Student: The target is SurA, a bacterial chaperone. Where does the nanobody sit on it?

Target sequence: MPAPRARRKAPLWLACGLLPAALGIALGSGVTAHAAPPPPAPAVEEGRVVDRVVAVIEGQVLTQSELEMEARVALIQRGAVQAAALPLDEQTLRGALELSINQRLQVLSADRLQAFPAEPAEVEARLDAVRARLGGEVALQRFLDRHGVDRDALEAVLARGLRAERILDSRVRLKAQVSEAEVRHHYDAHRDLYPGEFDQAARTAIREELVRARYGELAAQALAEVRRSAQVRRVAPFAREARR

Starting nanobody: EVQLVESGGGLVQAGGSLRLFCAASGFTLKLAEVAWLRQAPGKRREWVAYIEDNKFIIYADSVRDRFTISRDNAKNTVSLQMNSLKPEDTAIYFCAANRYYTGLGILDLEKFDHWGQGTQVTVSS

The two are predicted to dock like this:
Amino acid sequence: MPAPRARRKAPLWLACGLLPAALGIALGSGVTAHAAPPPPAPAVEEGRVVDRVVAVIEGQVLTQSELEMEARVALIQRGAVQAAALPLDEQTLRGALELSINQRLQVLSADRLQAFPAEPAEVEARLDAVRARLGGEVALQRFLDRHGVDRDALEAVLARGLRAERILDSRVRLKAQVSEAEVRHHYDAHRDLYPGEFDQAARTAIREELVRARYGELAAQALAEVRRSAQVRRVAPFAREARR
Amino acid sequence: EVQLVESGGGLVQAGGSLRLFCAASGFTLKLAEVAWLRQAPGKRREWVAYIEDNKFIIYADSVRDRFTISRDNAKNTVSLQMNSLKPEDTAIYFCAANRYYTGLGILDLEKFDHWGQGTQVTVSS
Repeated sequence: MPAPRARRKAPLWLACGLLPAALGIALGSGVTAHAAPPPPAPAVEEGRVVDRVVAVIEGQVLTQSELEMEARVALIQRGAVQAAALPLDEQTLRGALELSINQRLQVLSADRLQAFPAEPAEVEARLDAVRARLGGEVALQRFLDRHGVDRDALEAVLARGLRAERILDSRVRLKAQVSEAEVRHHYDAHRDLYPGEFDQAARTAIREELVRARYGELAAQALAEVRRSAQVRRVAPFAREARR
Repeated sequence: EVQLVESGGGLVQAGGSLRLFCAASGFTLKLAEVAWLRQAPGKRREWVAYIEDNKFIIYADSVRDRFTISRDNAKNTVSLQMNSLKPEDTAIYFCAANRYYTGLGILDLEKFDHWGQGTQVTVSS
């Protein structure tokens, strides 16, 4: 919750024999460290921010500021709008890093195939959803300003997620289909869950369940396969702790 | 029929701990998104914790550092370890699941399609 604050030193030469006003201000103005975050530095170079490298993914650099933006977007997309406005702890950043690696690796595979561009209308639909969850255009602009997020950068994050989803879907959807025999077998093996007759409604429900489960397993396998062959270098200390 | 069942609620003194469990039948939680939500008397339902895979976990700020969500694929359960409990943690706790694939983190969270009945947690001072 509390943000780090820049401090200005005041001259103390007027405080002879008494508690300096600047010292009293410093005692009353300090803020404790966040949960898991480092304490603020006592001196700050104004107007300059140095970004750091978190990871290198197939030769592409991912910076701290980029990861933080991706994490906040991921939180908003999951309905955690209040959490997206707060300081991000290392656990959240580790989770966001794993998501970012997966998305970037999928997109890189599609770039080699020159396939699955993000359609502008679909990116706009994703942006519309983010805007709505934040509470409208004014709230969106305030969020961008507060966190130093470029609108073009936000759109790029949304486009990458869209492309990653499409690429993964293209590899998995047909393989996830199930046969009528598999549907029947599932019904017979789980009669306690399906006490009625094996009618068309039961077939449809079971088929959807089985396809959904198979899709998830195949998608996880596809992501793991790409990840095993990928060159990922984790640079920031918290990023190396997420490695297994 | 797919079901989620919460357990582990009860009465505990402030500063104590409880562990809630969410057990699924009819589908696997291994590949599901799971959230814990709570509803205190007279308040709207609020999210508490969320897990996609073992690496992407989200907590509400009010419970961060005190609560831990985890997944046990062998038992097909998700649990919520609640430490340093406060009277304001008193609520009915619900688990919810979205069975869509989540490995890319792109989901429609408005589509949580399975909910448990809830388990009461009461923290006395």

Tutor: It covers a mostly helical surface that includes target R78, G95 to Q103, A164 to L168 and E209 to L223. Numbering is sequential along each chain, with no antibody scheme. Every structure and outcome here is a computed prediction, not a measurement.

Student: What does F27Y/F56S, in CDR1 and CDR2, do?

Tutor: It brings a large predicted loss. Binder F56 lies against target R78, G95, A96 and L99, while binder F27 only grazes target E209. The variant cannot be placed reliably. Losing the ring at 56 is the likelier cause, though neither substitution is isolated.

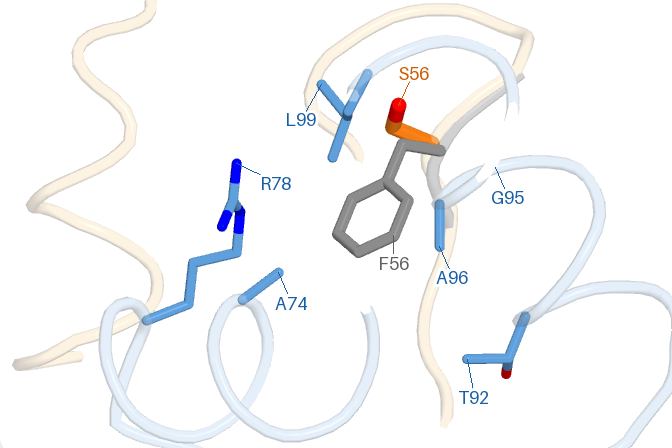
F56S, with the old side chain gray, the new one orange, and target residues including R78, A96 and L99 blue. Here and below, any dashes link polar atoms that lie close in one sampled model; a bond that most other predictions lack is treated as absent in the text.

Student: And I58A/I106F, in CDR2 and CDR3?

Tutor: The predicted effect is strongly negative. Originally, binder I58 meets target L75 and R78, and binder I106 meets target G161. No dependable pose remains. Alanine may leave a gap, or phenylalanine may crowd its neighbors.

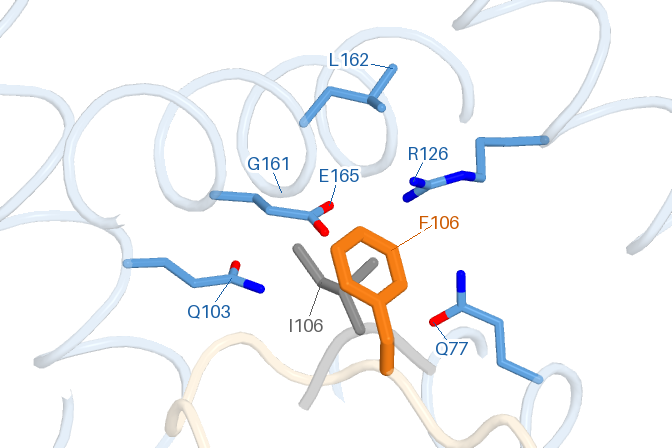
I106F near target Q103, G161 and E165.

Student: What about Y101L/D108G, both in CDR3?

Tutor: That is expected to be a much weaker binder, with no settled pose. Binder Y101 only brushes target Y215, G216 and A219, and binder D108 has no steady partner, so the contacts do not explain it.

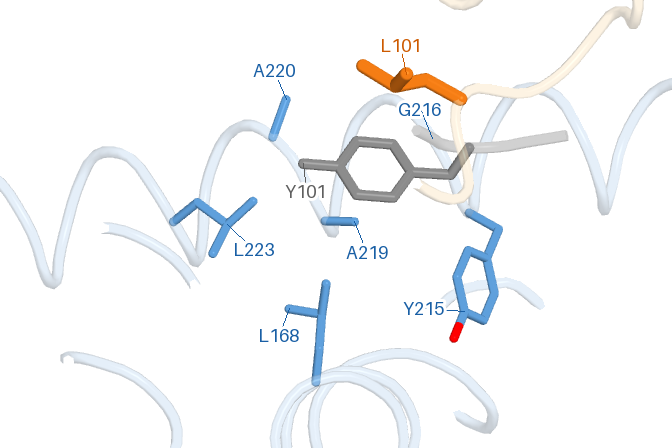
Y101L near target Y215, G216 and A219.

Student: How does I58A/G105S fare?

Tutor: It gives a large predicted loss. Binder G105, in CDR3, hydrogen-bonds through its backbone to target R78, and the variant's placement is uncertain. The loop may need glycine's flexibility, but trimming binder I58 could also be responsible.

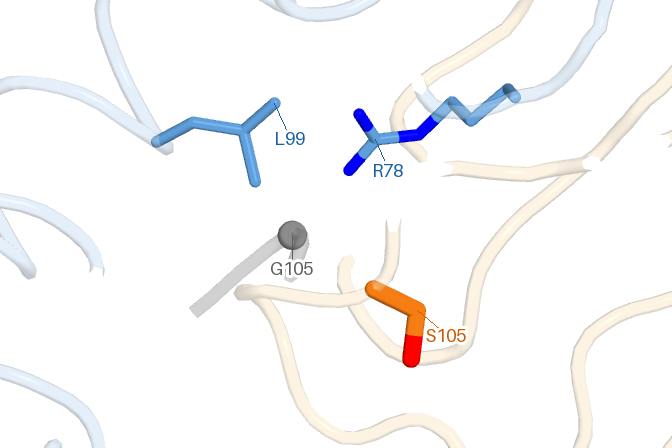
G105S beside target R78 and L99.

Student: And Y101Q/L109Y, in CDR3?

Tutor: A much weaker binder is expected, so the start remains the running best. Binder L109 lightly touches target Q77, R78 and R133, and binder Y101 is similarly peripheral. Such slight contacts do not explain why the variant lacks a reliable pose.

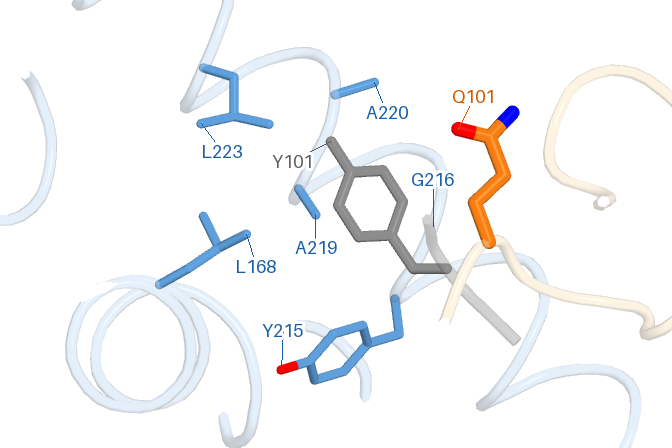
Y101Q near target Y215, A219 and L223.

Student: What happens with K55Y, in CDR2?

Tutor: It brings a large predicted gain and becomes the running best. The lysine touches target E98 and shares a backbone hydrogen bond with G95, but sits near the target's positive R227 and R244. Tyrosine rests against target E98 and L99 and hydrogen-bonds to N102, probably relieving repulsion while covering more of the helix. As the pose shifts, binder D113 gains a salt bridge with target R212, while binder G103 loses its bond to target N102.

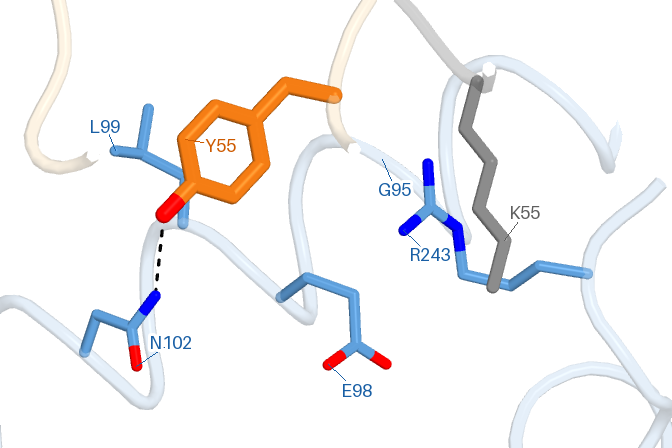
K55Y with target E98, L99 and N102.

Student: What does Y55E do from there?

Tutor: Its predicted effect is strongly negative. Glutamate gives up the tyrosine's contacts and touches target R243 instead. A negative charge plausibly sits poorly beside target E98, and there is no ring to cover target L99.

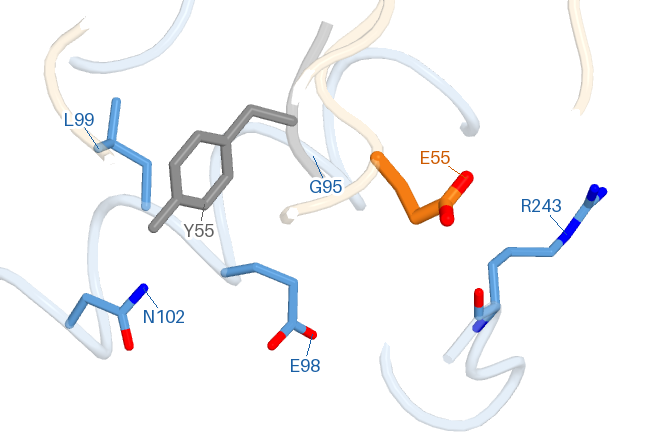
Y55E with target E98, N102 and R243.

Student: And Y55Q/Y100H?

Tutor: This is expected to be a weaker binder. Glutamine keeps target E98 and restores the backbone bond with G95, but loses L99 and N102. In CDR3, binder Y100 leans on target R212, which histidine scarcely reaches. Either loss of packing could matter.

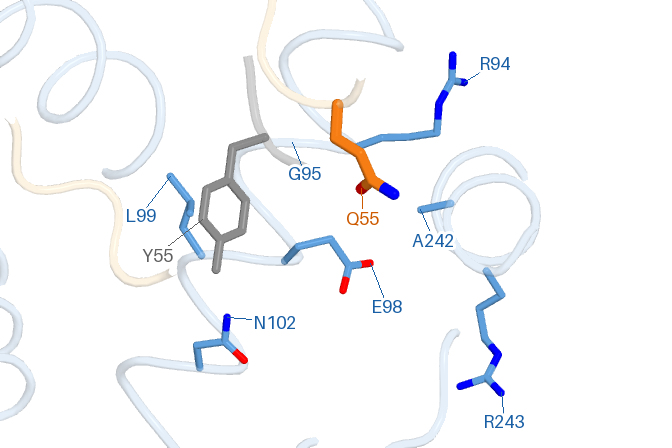
Y55Q with target G95, E98 and L99.

Student: How about K30R/D108L, in CDR1 and CDR3?

Tutor: The predicted effect is positive, and both join the running best. Neither residue at binder position 30 has a steady partner here. Leucine at 108, unlike aspartate, grazes target Q77, R78, G79 and R133, and the shifted pose brings binder L104 against target L99. These modest changes do not reveal which substitution helps.

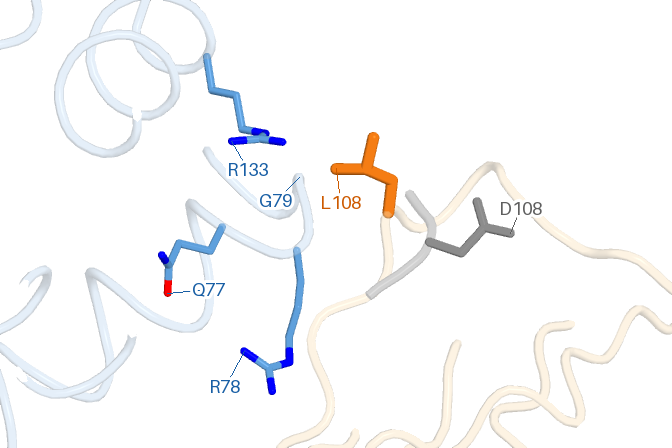
D108L near target Q77, R78, G79 and R133.

Student: What comes of F56Y/G105I?

Tutor: A large predicted loss. Binder F56 nestles among target A74, R78, T92, G95, A96 and L99, and binder G105 bonds to target R78. The variant has no trustworthy pose. Perhaps the pocket cannot accommodate a hydroxyl, or the loop a branched side chain.

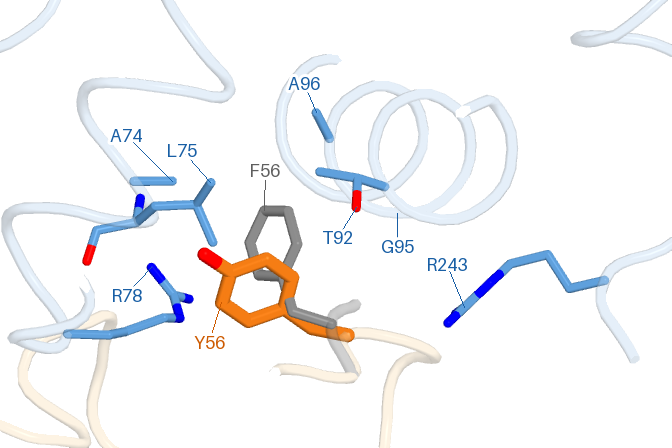
F56Y among target A74, R78, T92 and A96.

Student: And D53N/Y55V, both in CDR2?

Tutor: That is expected to be a much weaker binder. Valine touches only target G95, giving up E98, L99, N102 and a backbone bond to R243. Asparagine loses the aspartate's faint contact with target R243. Valine seems too short to replace tyrosine, although both substitutions may contribute.

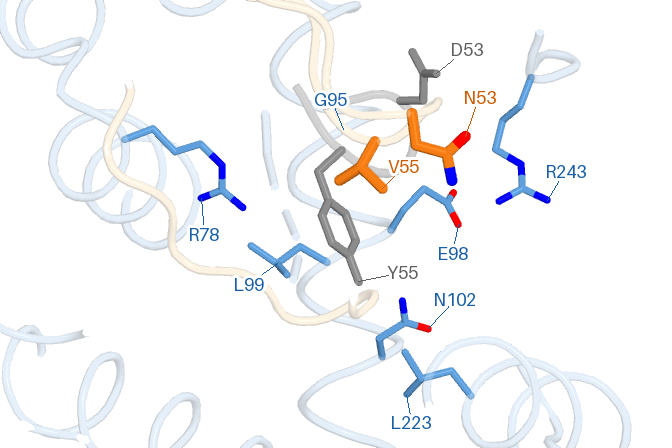
D53N/Y55V with target G95, E98, N102 and R243.

Student: What about E52H/I58E, also in CDR2?

Tutor: The predicted effect is strongly negative. Binder E52 forms a salt bridge with target R78, and binder I58 lies against target L75, R78 and A80. No reliable pose emerges, possibly because the variant removes a charge pair and puts a charge on a largely nonpolar patch.

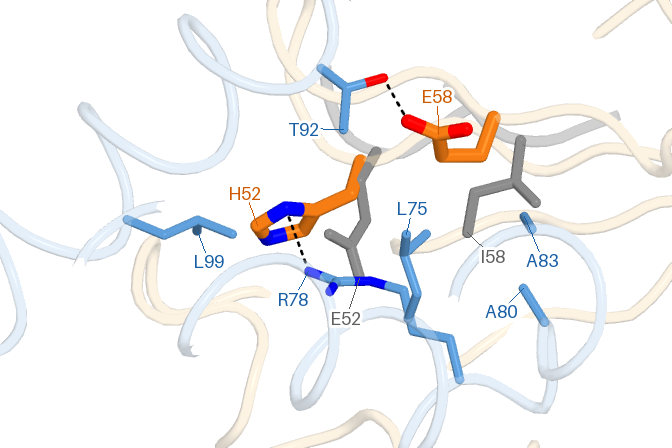
E52H/I58E with target L75, R78 and A80.

Student: How does Y55K/D113S compare?

Tutor: It shows a large predicted loss and cannot be placed with confidence. Lysine, already the poorer option at 55, replaces the ring against target E98 and L99. In CDR3, serine removes the charge that pairs with target R212, though its separate cost is unknown.

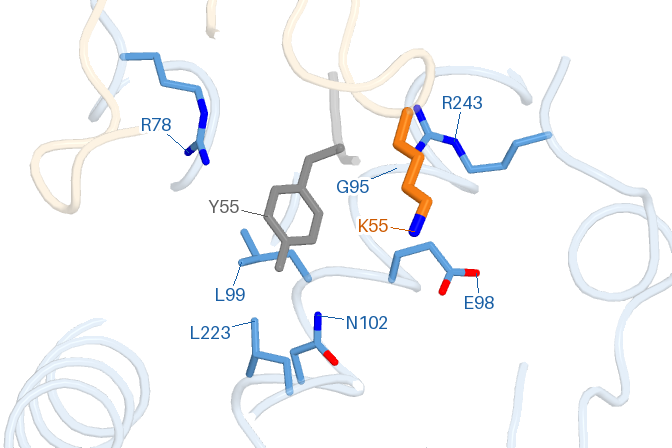
Y55K with target E98, L99 and R243.

Student: And R99K/L107P, in CDR3?

Tutor: This is expected to be a stronger binder, and both carry forward. Lysine keeps the salt bridge with target E209, while proline settles against target R78, which leucine only skims. With the pose shifted, binder Y100 hydrogen-bonds to target E209, and binder Y101 to target R78. Proline may steady the loop, but the credit cannot be divided.

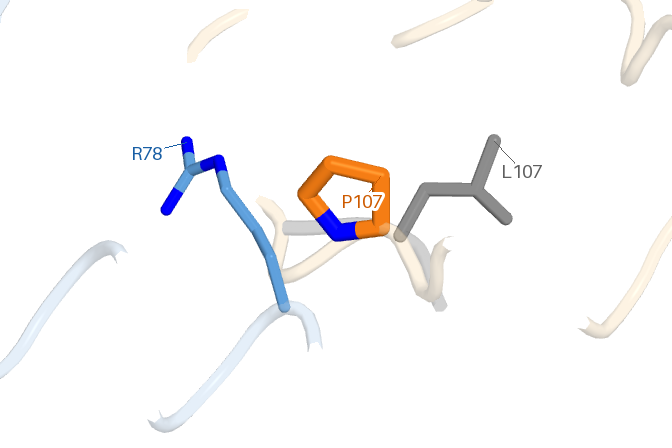
L107P beside target R78.

Student: What does L104F do in that loop?

Tutor: Its predicted effect is negative, so leucine stays. Leucine fits against target N102, A164, L168 and L223, and phenylalanine adds L99, Q103, Q106 and E165. The extra contacts do not explain the loss, though the ring may crowd the pocket.

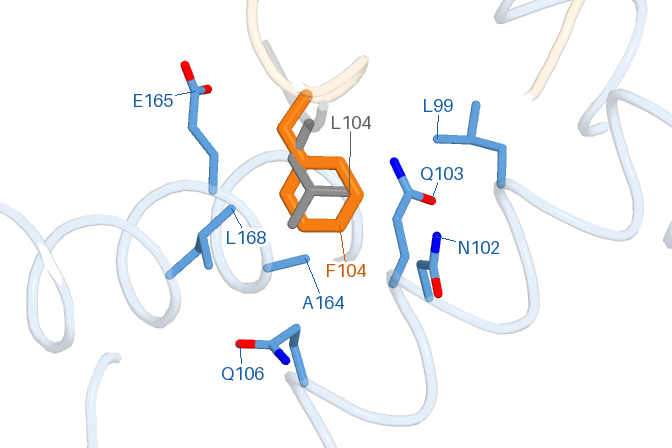
L104F among target N102, A164, E165 and L168.

Student: Which design ranks best overall?

Tutor: The one carrying K30R/K55Y/R99K/L107P/D108L. It is expected to be a much stronger binder than the start, and its confidently modelled interface includes a salt bridge from binder R30 to target E217.

Its sequence: EVQLVESGGGLVQAGGSLRLFCAASGFTLRLAEVAWLRQAPGKRREWVAYIEDNYFIIYADSVRDRFTISRDNAKNTVSLQMNSLKPEDTAIYFCAANKYYTGLGIPLLEKFDHWGQGTQVTVSS

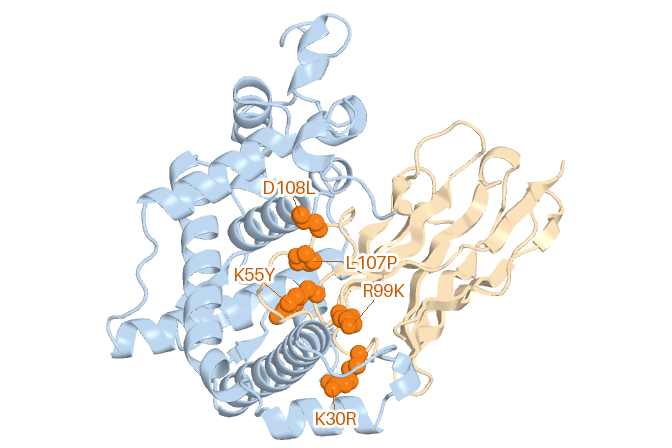
The final complex, with the target pale blue, the binder pale orange and side chains that differ from the start as orange spheres.

Student: So what does this target want from a binder?

Tutor: The predictions favor tyrosine at binder position 55, covering target E98 and L99 and bonding to N102, and leucine over phenylalanine at binder position 104. Single substitutions support both choices.

Paired substitutions give less direct support for the binder's aromatic F56, aliphatic I58 and small G105, and for surrounding target R78 with the binder's acidic E52, hydrogen-bonding Y101 and nonpolar P107 and L108. Complementary charges also feature, with binder K99 facing target E209 and binder D113 facing target R212.

The predictions disfavor lysine or glutamate at 55 and extra bulk at 104. More tentatively, they argue against shrinking or charging I58, replacing F56 or Y101, and adding a side chain at 105.